# Mutating an antibody Fv against UPF0102 protein HMPREF9240_00860

The target is UPF0102 protein HMPREF9240_00860 from Winkia: MSGEIGNAGESLACKVLTDAGLVILERNWRAGHLEADIVAFDPAAGTTVICEVKTRRSRVAGAPVEAVDHKKMVHLRALASEWIRRHGPTLMRIDVVGIDCVIPPRVTYIRGVQ

The starting Fv, numbered sequentially along each chain: VH: QVQLQESGPGLVKPSETLSLTCTVSGFSVSSFNWHWVRQAPGKGLEWLGVIRLDGDTDYNTPFTSRLTISVDTSKNQFSLKLSSVTAADTAVYYCARLNNIPFDHWGQGTLVTVSS VL: EIVLTQSPDFQSVTPKEKVTITCRASQSKSRAVHWYQQKPDQSPKLLIKHAPVLLSGIPSRFSGSGSGTDFTLTINSLEAEDAATYYCQQSSDDTVTFGQGTKLEIK

The two are predicted to dock like this:
Amino acid sequence: MSGEIGNAGESLACKVLTDAGLVILERNWRAGHLEADIVAFDPAAGTTVICEVKTRRSRVAGAPVEAVDHKKMVHLRALASEWIRRHGPTLMRIDVVGIDCVIPPRVTYIRGVQ
Amino acid sequence: QVQLQESGPGLVKPSETLSLTCTVSGFSVSSFNWHWVRQAPGKGLEWLGVIRLDGDTDYNTPFTSRLTISVDTSKNQFSLKLSSVTAADTAVYYCARLNNIPFDHWGQGTLVTVSS
Amino acid sequence: EIVLTQSPDFQSVTPKEKVTITCRASQSKSRAVHWYQQKPDQSPKLLIKHAPVLLSGIPSRFSGSGSGTDFTLTINSLEAEDAATYYCQQSSDDTVTFGQGTKLEIK
């Protein structure tokens, strides 16, 4: 059930990223007990991107894309380090795609979260 | 200006150990992941294995019992040993650098012939 | 675990024609494909990484596309120097897989 909503959200996020000129490298990439939703390459920036996808089906009064909390950022940075270990040195960036599953879907793409 | 150069004997007898060294110029051997790929005459490319910048290794399944890849940081080299060779191990052996998934630099290759 | 199957194994081609080489993965994963050119007695040369990204110095007649299990390398107007063997490649976290190769010869 949540997997189907997440899969639809991740597929839309992949389209958002590819429309922005990125190339999808991996989906649901696992490193130990951590998982990156999408790993992509941004040719214009020469940068490998770990993209967190946040999807919402519940519509609570203006349910905006929430910031990635500190603990999740630590996990995403750990995933970036493991990518470099496995695949060699690259510039890394963390992006977020937020999707509110309203009609029509609301999409927010944030490049380079801190 | 990364340069990779394979070296080692061109002829190895059956059942012996094939030993090759790749000398890395332009960067520290500790800064990248390093691979061995081979190509039998008239055949395609076959990935053998990798040694990563932290010393971790992964080997292609058919070679797990015979293959060892190691690094010597003092000489800026990484090496391949393949034990118990047969004529099927006759190939051109390449060392290569993997950079964010594809191989962006290759050595010139060295032919190793396994023959009595 | 992933097997990459290229098609065709061999093709005799005429200069200026459009050539398409396919690469099919045995498992459906959203992964980029990389393409190499290898001329006789030479090391492989990377043409396209994370298709469709062309490497610097590679002629624009080369292009890569595809997703899922099906990927293509296209040479839009073949030149005589494009006679070579072409390999596709994918990587997992632990392993690297090459296609078996596609040899192009000039008629």

Every structure and binding outcome here is a computed prediction, not a laboratory measurement.

## Heavy-chain Tyr99 and Thr100, light-chain Phe93

The mutant with tyrosine in place of heavy-chain Asn99, threonine in place of heavy-chain Asn100 and phenylalanine in place of light-chain Asp93 shows greatly reduced predicted binding. In the starting design, Asn100 hydrogen-bonds to target Thr48 and Trp83, while Asp93 forms a salt bridge with target Arg86. Losing these polar pairings may explain why the mutant cannot be placed reliably.

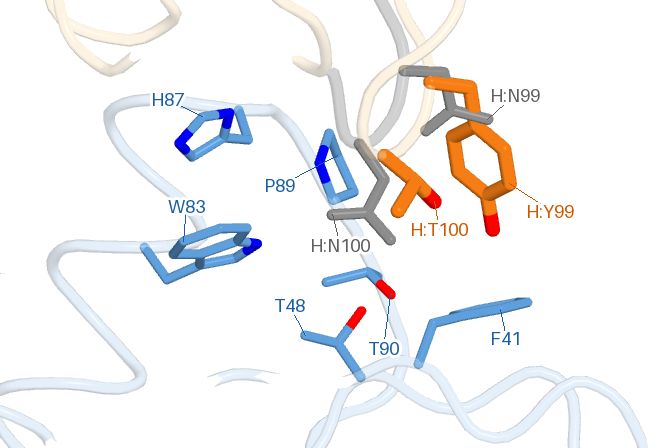
Heavy-chain Thr100 and Tyr99 (orange) and the old side chains (gray) appear with target Thr48, Trp83 and His87 (blue). In every panel, a dashed line is a polar contact in that particular model; some don't hold up in repeat predictions, and the text doesn't count them.

## Heavy-chain Gln56 and Tyr100, light-chain Tyr93

Here glutamine in place of heavy-chain Asp56, with tyrosines in place of heavy-chain Asn100 and light-chain Asp93, sharply lowers predicted binding. The acidic partners of target Arg85 and Arg86 at those positions disappear, and a bulky ring replaces a small amide. No dependable structure emerges to show which matters most.

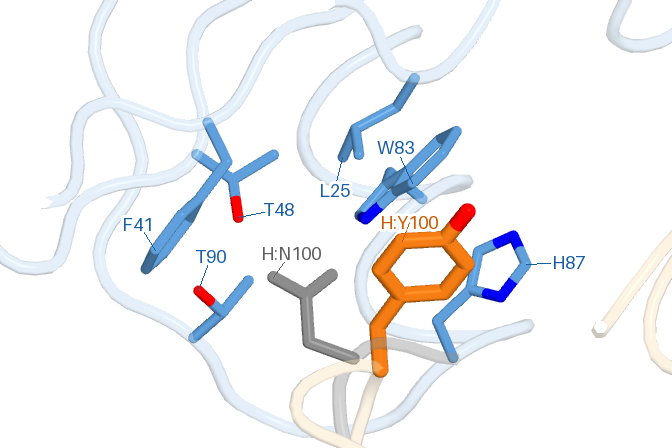
Tyrosine in place of heavy-chain Asn100, with target Thr48, Trp83 and His87.

## Light-chain Ala50 and Glu93

Carrying alanine in place of light-chain His50 and glutamate in place of light-chain Asp93, the Fv falls far behind the starting design in predicted binding. His50 rests against target Leu25 and Phe41, whereas alanine only grazes target Val23 and Leu25. The longer Glu93 keeps its charge but loses steady contact with target Trp29, Arg86 and His87.

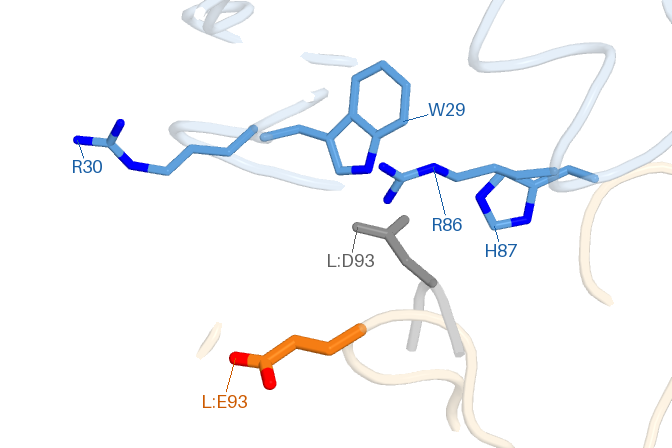
Glutamate in place of light-chain Asp93, with target Trp29, Arg86 and His87.

## Heavy-chain Asp98, light-chain Arg30 and Ala91

Aspartate in place of heavy-chain Leu98, arginine in place of light-chain Ser30 and alanine in place of light-chain Ser91 together hurt modelled binding badly. Leu98 lies against target His87 and Ser30 against target Arg27, while Ser91 has no lasting contact. The mutant's placement is uncertain, but burying an acid or pairing two arginines could be costly.

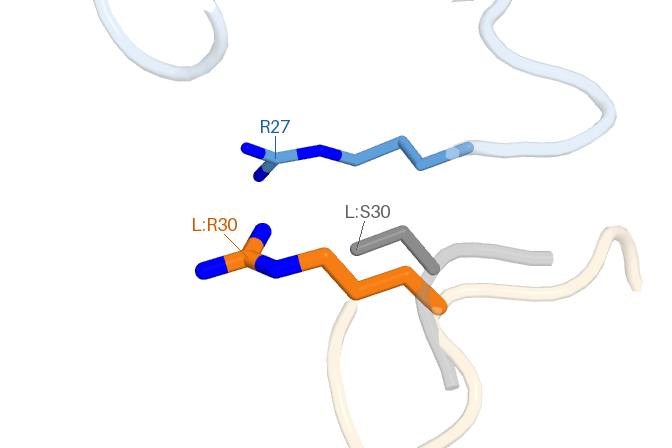
Light-chain Arg30, overlaid on the earlier design's pose, with target Arg27.

## Heavy-chain Ser52, Asp100 and Leu101

According to the model, serine in place of Arg52, aspartate in place of Asn100 and leucine in place of Ile101, all heavy-chain mutations, greatly decrease binding. Arg52 originally touches target Arg85, and Ile101 touches target Trp83 and His87. Aspartate lacks the hydrogen-bond donor of Asn100's side chain, a possible cause that the mutant's uncertain structure cannot confirm. The starting design remains the current lead.

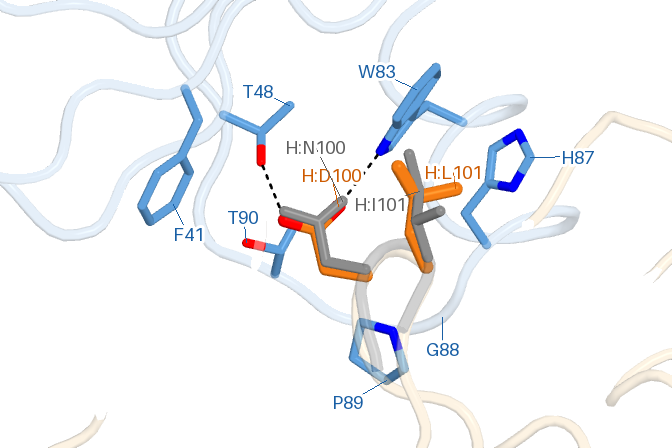
Heavy-chain Asp100 and Leu101, with target Thr48, Trp83 and His87.

## Heavy-chain Leu101, light-chain Ile53

The mutant with leucine in place of heavy-chain Ile101 and isoleucine in place of light-chain Val53 shows greatly improved predicted binding. Leu101 keeps the contacts with target Trp83 and His87 and adds target Leu25. Valine meets only target Pro43, while the larger Ile53 also reaches target Val23 and Phe41.

Fuller coverage of this hydrophobic surface probably outweighs contacts lost by light-chain Lys49 and Asp93. Both mutations enter the current lead and share the credit.

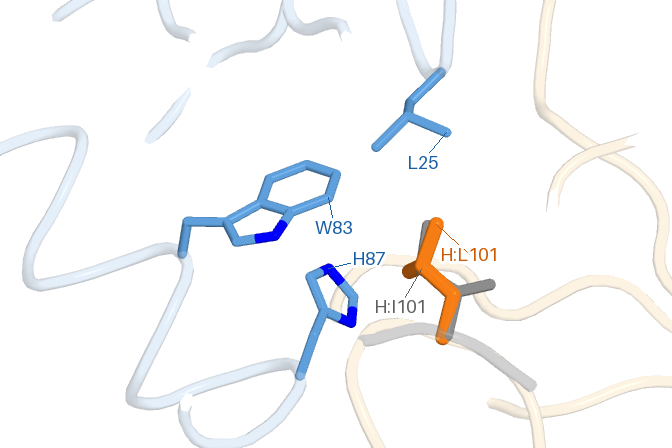
Leucine in place of heavy-chain Ile101, with target Leu25, Trp83 and His87.

## Heavy-chain Phe53, light-chain Thr32 and Val53

Here phenylalanine in place of heavy-chain Leu53, threonine in place of light-chain Ala32 and valine in place of light-chain Ile53 keep predicted binding about steady. Valine gives up target Val23 and Phe41, and threonine loses alanine's packing and backbone hydrogen bond with target Leu25. Possibly in compensation, phenylalanine leans on target Arg85, where leucine only brushed target Ile84. The current lead stays.

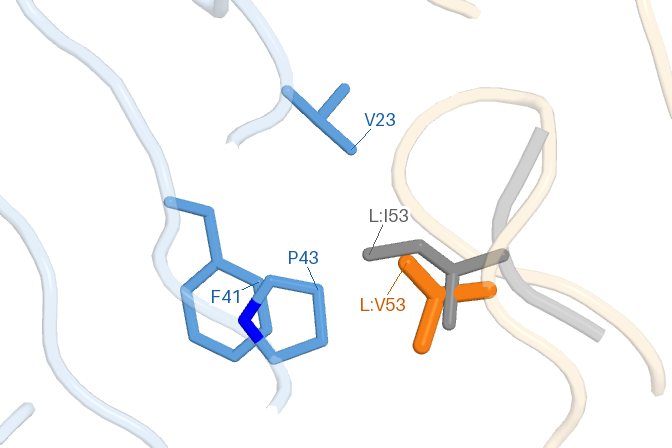
Valine in place of light-chain Ile53, with target Val23, Phe41 and Pro43.

## Heavy-chain Ser101, light-chain Trp50

With serine in place of heavy-chain Leu101 and tryptophan in place of light-chain His50, the Fv severely underperforms the current lead in predicted binding. Serine trades packing against target Leu25, Trp83 and His87 for a backbone hydrogen bond to that histidine. Tryptophan, despite its size, keeps target Leu25 but loses Phe41. Thinner hydrophobic coverage is the likely cost.

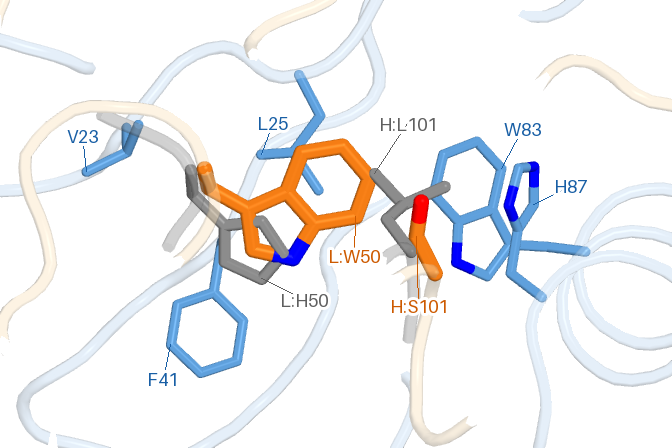
Light-chain Trp50 and heavy-chain Ser101, with target Leu25, Phe41 and Trp83.

## Heavy-chain Phe98 and Leu99, light-chain Val32

Phenylalanine in place of heavy-chain Leu98, leucine in place of heavy-chain Asn99 and valine in place of light-chain Ala32 neither help nor hurt computed binding appreciably. Phe98 still meets target His87, and Leu99 stays peripheral. Val32 retains packing against target Leu25 but drops the backbone hydrogen bond. Largely preserved packing may explain the tie, and none is kept.

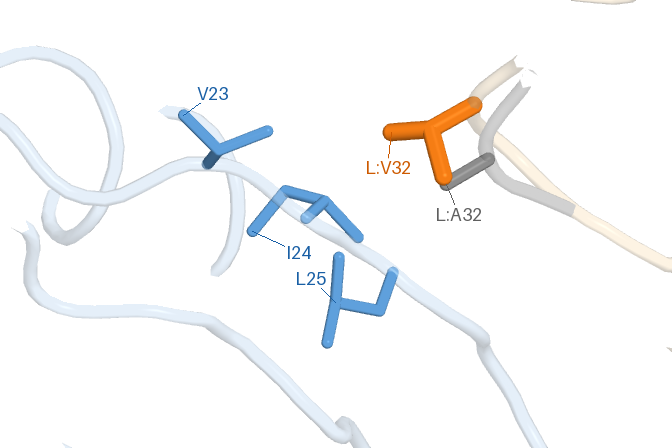
Valine in place of light-chain Ala32, with target Val23, Ile24 and Leu25.

## Heavy-chain Ile32 and Tyr52, light-chain Asn92

In the model, isoleucine in place of heavy-chain Phe32, tyrosine in place of heavy-chain Arg52 and asparagine in place of light-chain Ser92 decrease binding. Ile32 preserves contact with target Pro89, and Asn92 gains hydrogen bonds to target Leu25 and Glu26. However, Tyr52 rests on target Arg86 without arginine's bond to its backbone, and target Arg85 loses packing and its salt bridge with heavy-chain Asp56. Those losses seem to dominate.

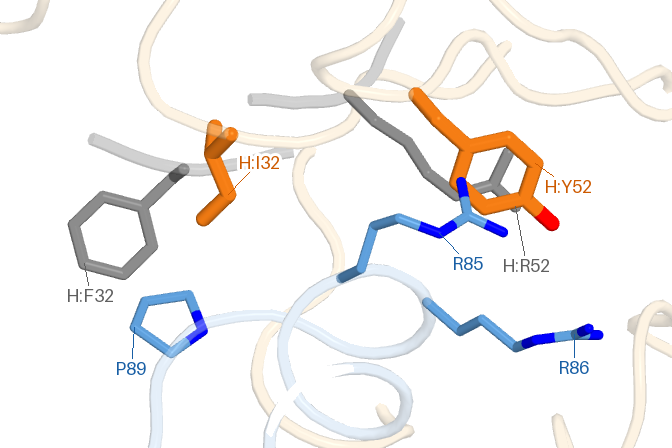
Heavy-chain Tyr52 and Ile32, with target Arg85, Arg86 and Pro89.

## Heavy-chain Tyr98, light-chain Ile31 and Arg92

The mutant with tyrosine in place of heavy-chain Leu98, isoleucine in place of light-chain Arg31 and arginine in place of light-chain Ser92 shows improved predicted binding. Tyr98 adds a hydrogen bond to the existing packing against target His87. Ile31 gives up the salt bridge to target Glu26, but Arg92 takes it over and also hydrogen-bonds to the backbone of target Arg27 and Asn28, where serine contributed little. Light-chain Asp94 now pairs with target Arg86.

This richer polar network plausibly explains the gain, and all three mutations join the current lead.

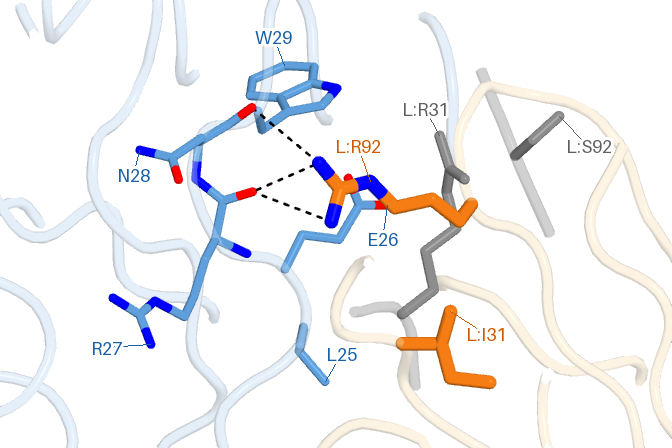
Light-chain Arg92 and Ile31, with target Glu26, Arg27 and Asn28.

## Heavy-chain Ile31 and Ser100, light-chain Phe30

Here isoleucine in place of heavy-chain Ser31, serine in place of heavy-chain Asn100 and phenylalanine in place of light-chain Ser30 steeply lower predicted binding. The isoleucine, like its predecessor, only skims target Pro89. Ser100 keeps the backbone bond to target His87 but appears too short to reach target Thr48 and Trp83. Phe30 gains packing against target Ile24 while losing a hydrogen bond to target Arg27.

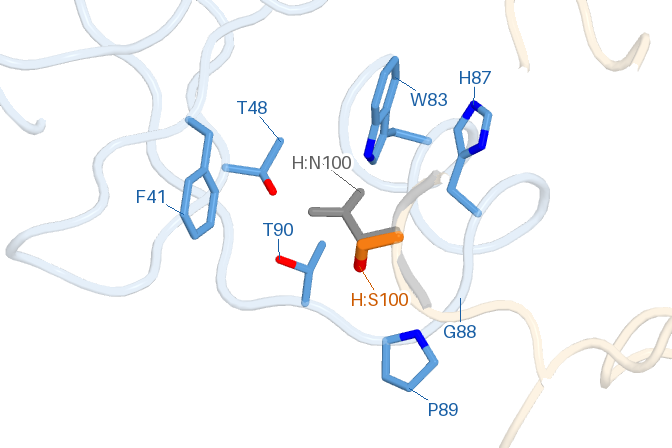
Serine in place of heavy-chain Asn100, with target Thr48, Trp83 and His87.

## Heavy-chain Asp33 and Pro101, light-chain Ser94

Carrying aspartate in place of heavy-chain Asn33, proline in place of heavy-chain Leu101 and serine in place of light-chain Asp94, the Fv trails far behind the current lead in predicted binding. No convincing complex emerges. The mutations plausibly disrupt Asn33's hydrogen bonds to the backbone of target Arg85 and Arg86, Leu101's packing and Asp94's salt bridge.

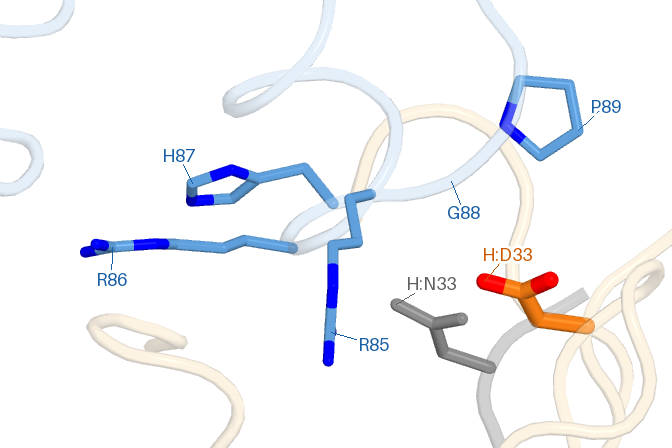
Aspartate in place of heavy-chain Asn33, with target Arg85 and Arg86.

## Heavy-chain Ser52, light-chain Leu31

Serine in place of heavy-chain Arg52 and leucine in place of light-chain Ile31 hurt modelled binding. Serine removes a positive charge near target Arg85 and Arg86, but also forfeits packing and a hydrogen bond with the latter. Leu31, like isoleucine, only grazes target Leu25, yet light-chain Ser30 and Arg92 lose bonds to the target backbone. Either mutation could be responsible.

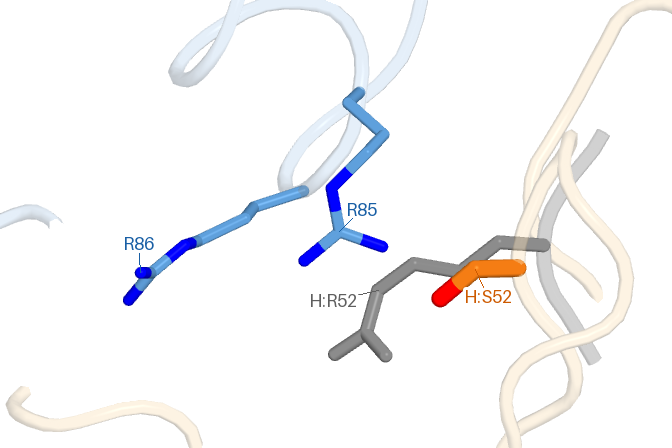
Serine in place of heavy-chain Arg52, with target Arg85 and Arg86.

## Heavy-chain His98, light-chain Glu31

According to the model, histidine in place of heavy-chain Tyr98 and glutamate in place of light-chain Ile31 strongly decrease binding. His98 still meets target His87, with the hydrogen bond shifted to the target backbone. Glu31 gains contact with target Ile24 and Leu25, while light-chain Ser30 loses target Arg27. These contacts do not readily explain so large a drop, though repulsion between Glu31 and target Glu26 might contribute.

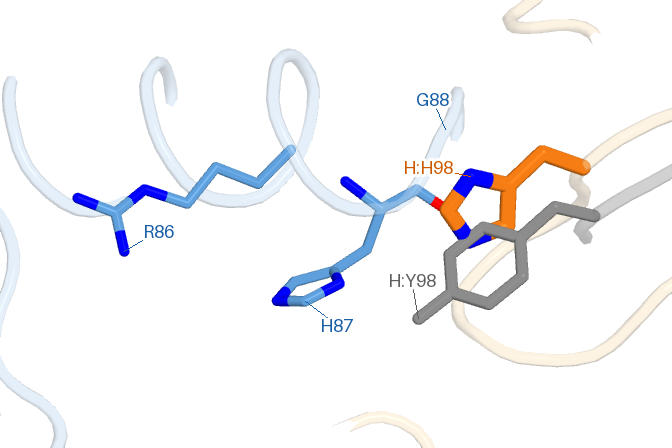
Histidine in place of heavy-chain Tyr98, with target Arg86, His87 and Gly88.

## What this target wants from a binder

The best design carries heavy-chain Tyr98 and Leu101 with light-chain Ile31, Ile53 and Arg92. Its interface is confidently modelled, and it is predicted to bind far better than the start.

Its sequence: VH: QVQLQESGPGLVKPSETLSLTCTVSGFSVSSFNWHWVRQAPGKGLEWLGVIRLDGDTDYNTPFTSRLTISVDTSKNQFSLKLSSVTAADTAVYYCARYNNLPFDHWGQGTLVTVSS VL: EIVLTQSPDFQSVTPKEKVTITCRASQSKSIAVHWYQQKPDQSPKLLIKHAPILLSGIPSRFSGSGSGTDFTLTINSLEAEDAATYYCQQSRDDTVTFGQGTKLEIK

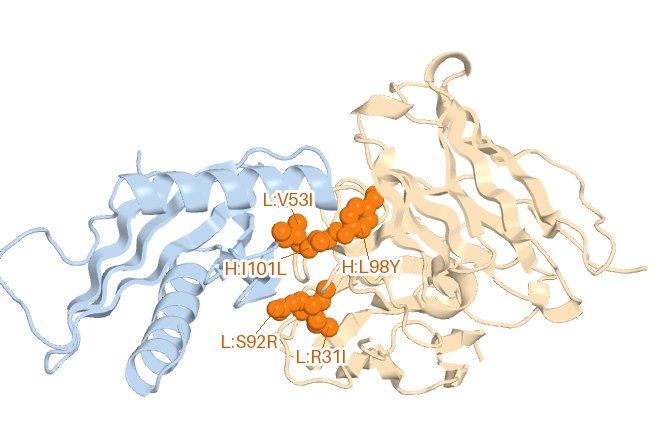
The final complex, with the target pale blue, the binder pale orange and the mutated side chains as orange spheres.

The predictions favor well-fitted hydrophobic side chains over target Val23, Leu25, Phe41 and Trp83: leucine at heavy-chain 101 and isoleucine at light-chain 53, alongside light-chain His50. They also favor an amide at heavy-chain 100 to bond with target Thr48 and Trp83. Every mutant replacing that asparagine fares far worse, although each carries other mutations too.

Around this core, the preferred partners are polar. Heavy-chain Tyr98 meets target His87, light-chain Arg92 pairs with target Glu26, and aspartates at heavy-chain 54 and 56 and light-chain 94 face target Arg85 and Arg86. Heavy-chain Asn33 and Arg52 hold the target backbone there, despite the arginine's like charge.

With the caveat that no mutation is tested alone, the predictions argue against shrinking the hydrophobic contacts, replacing heavy-chain Arg52 or Asn100, removing the acids facing the target's arginines, or introducing acids at heavy-chain 33 or 98 or light-chain 31.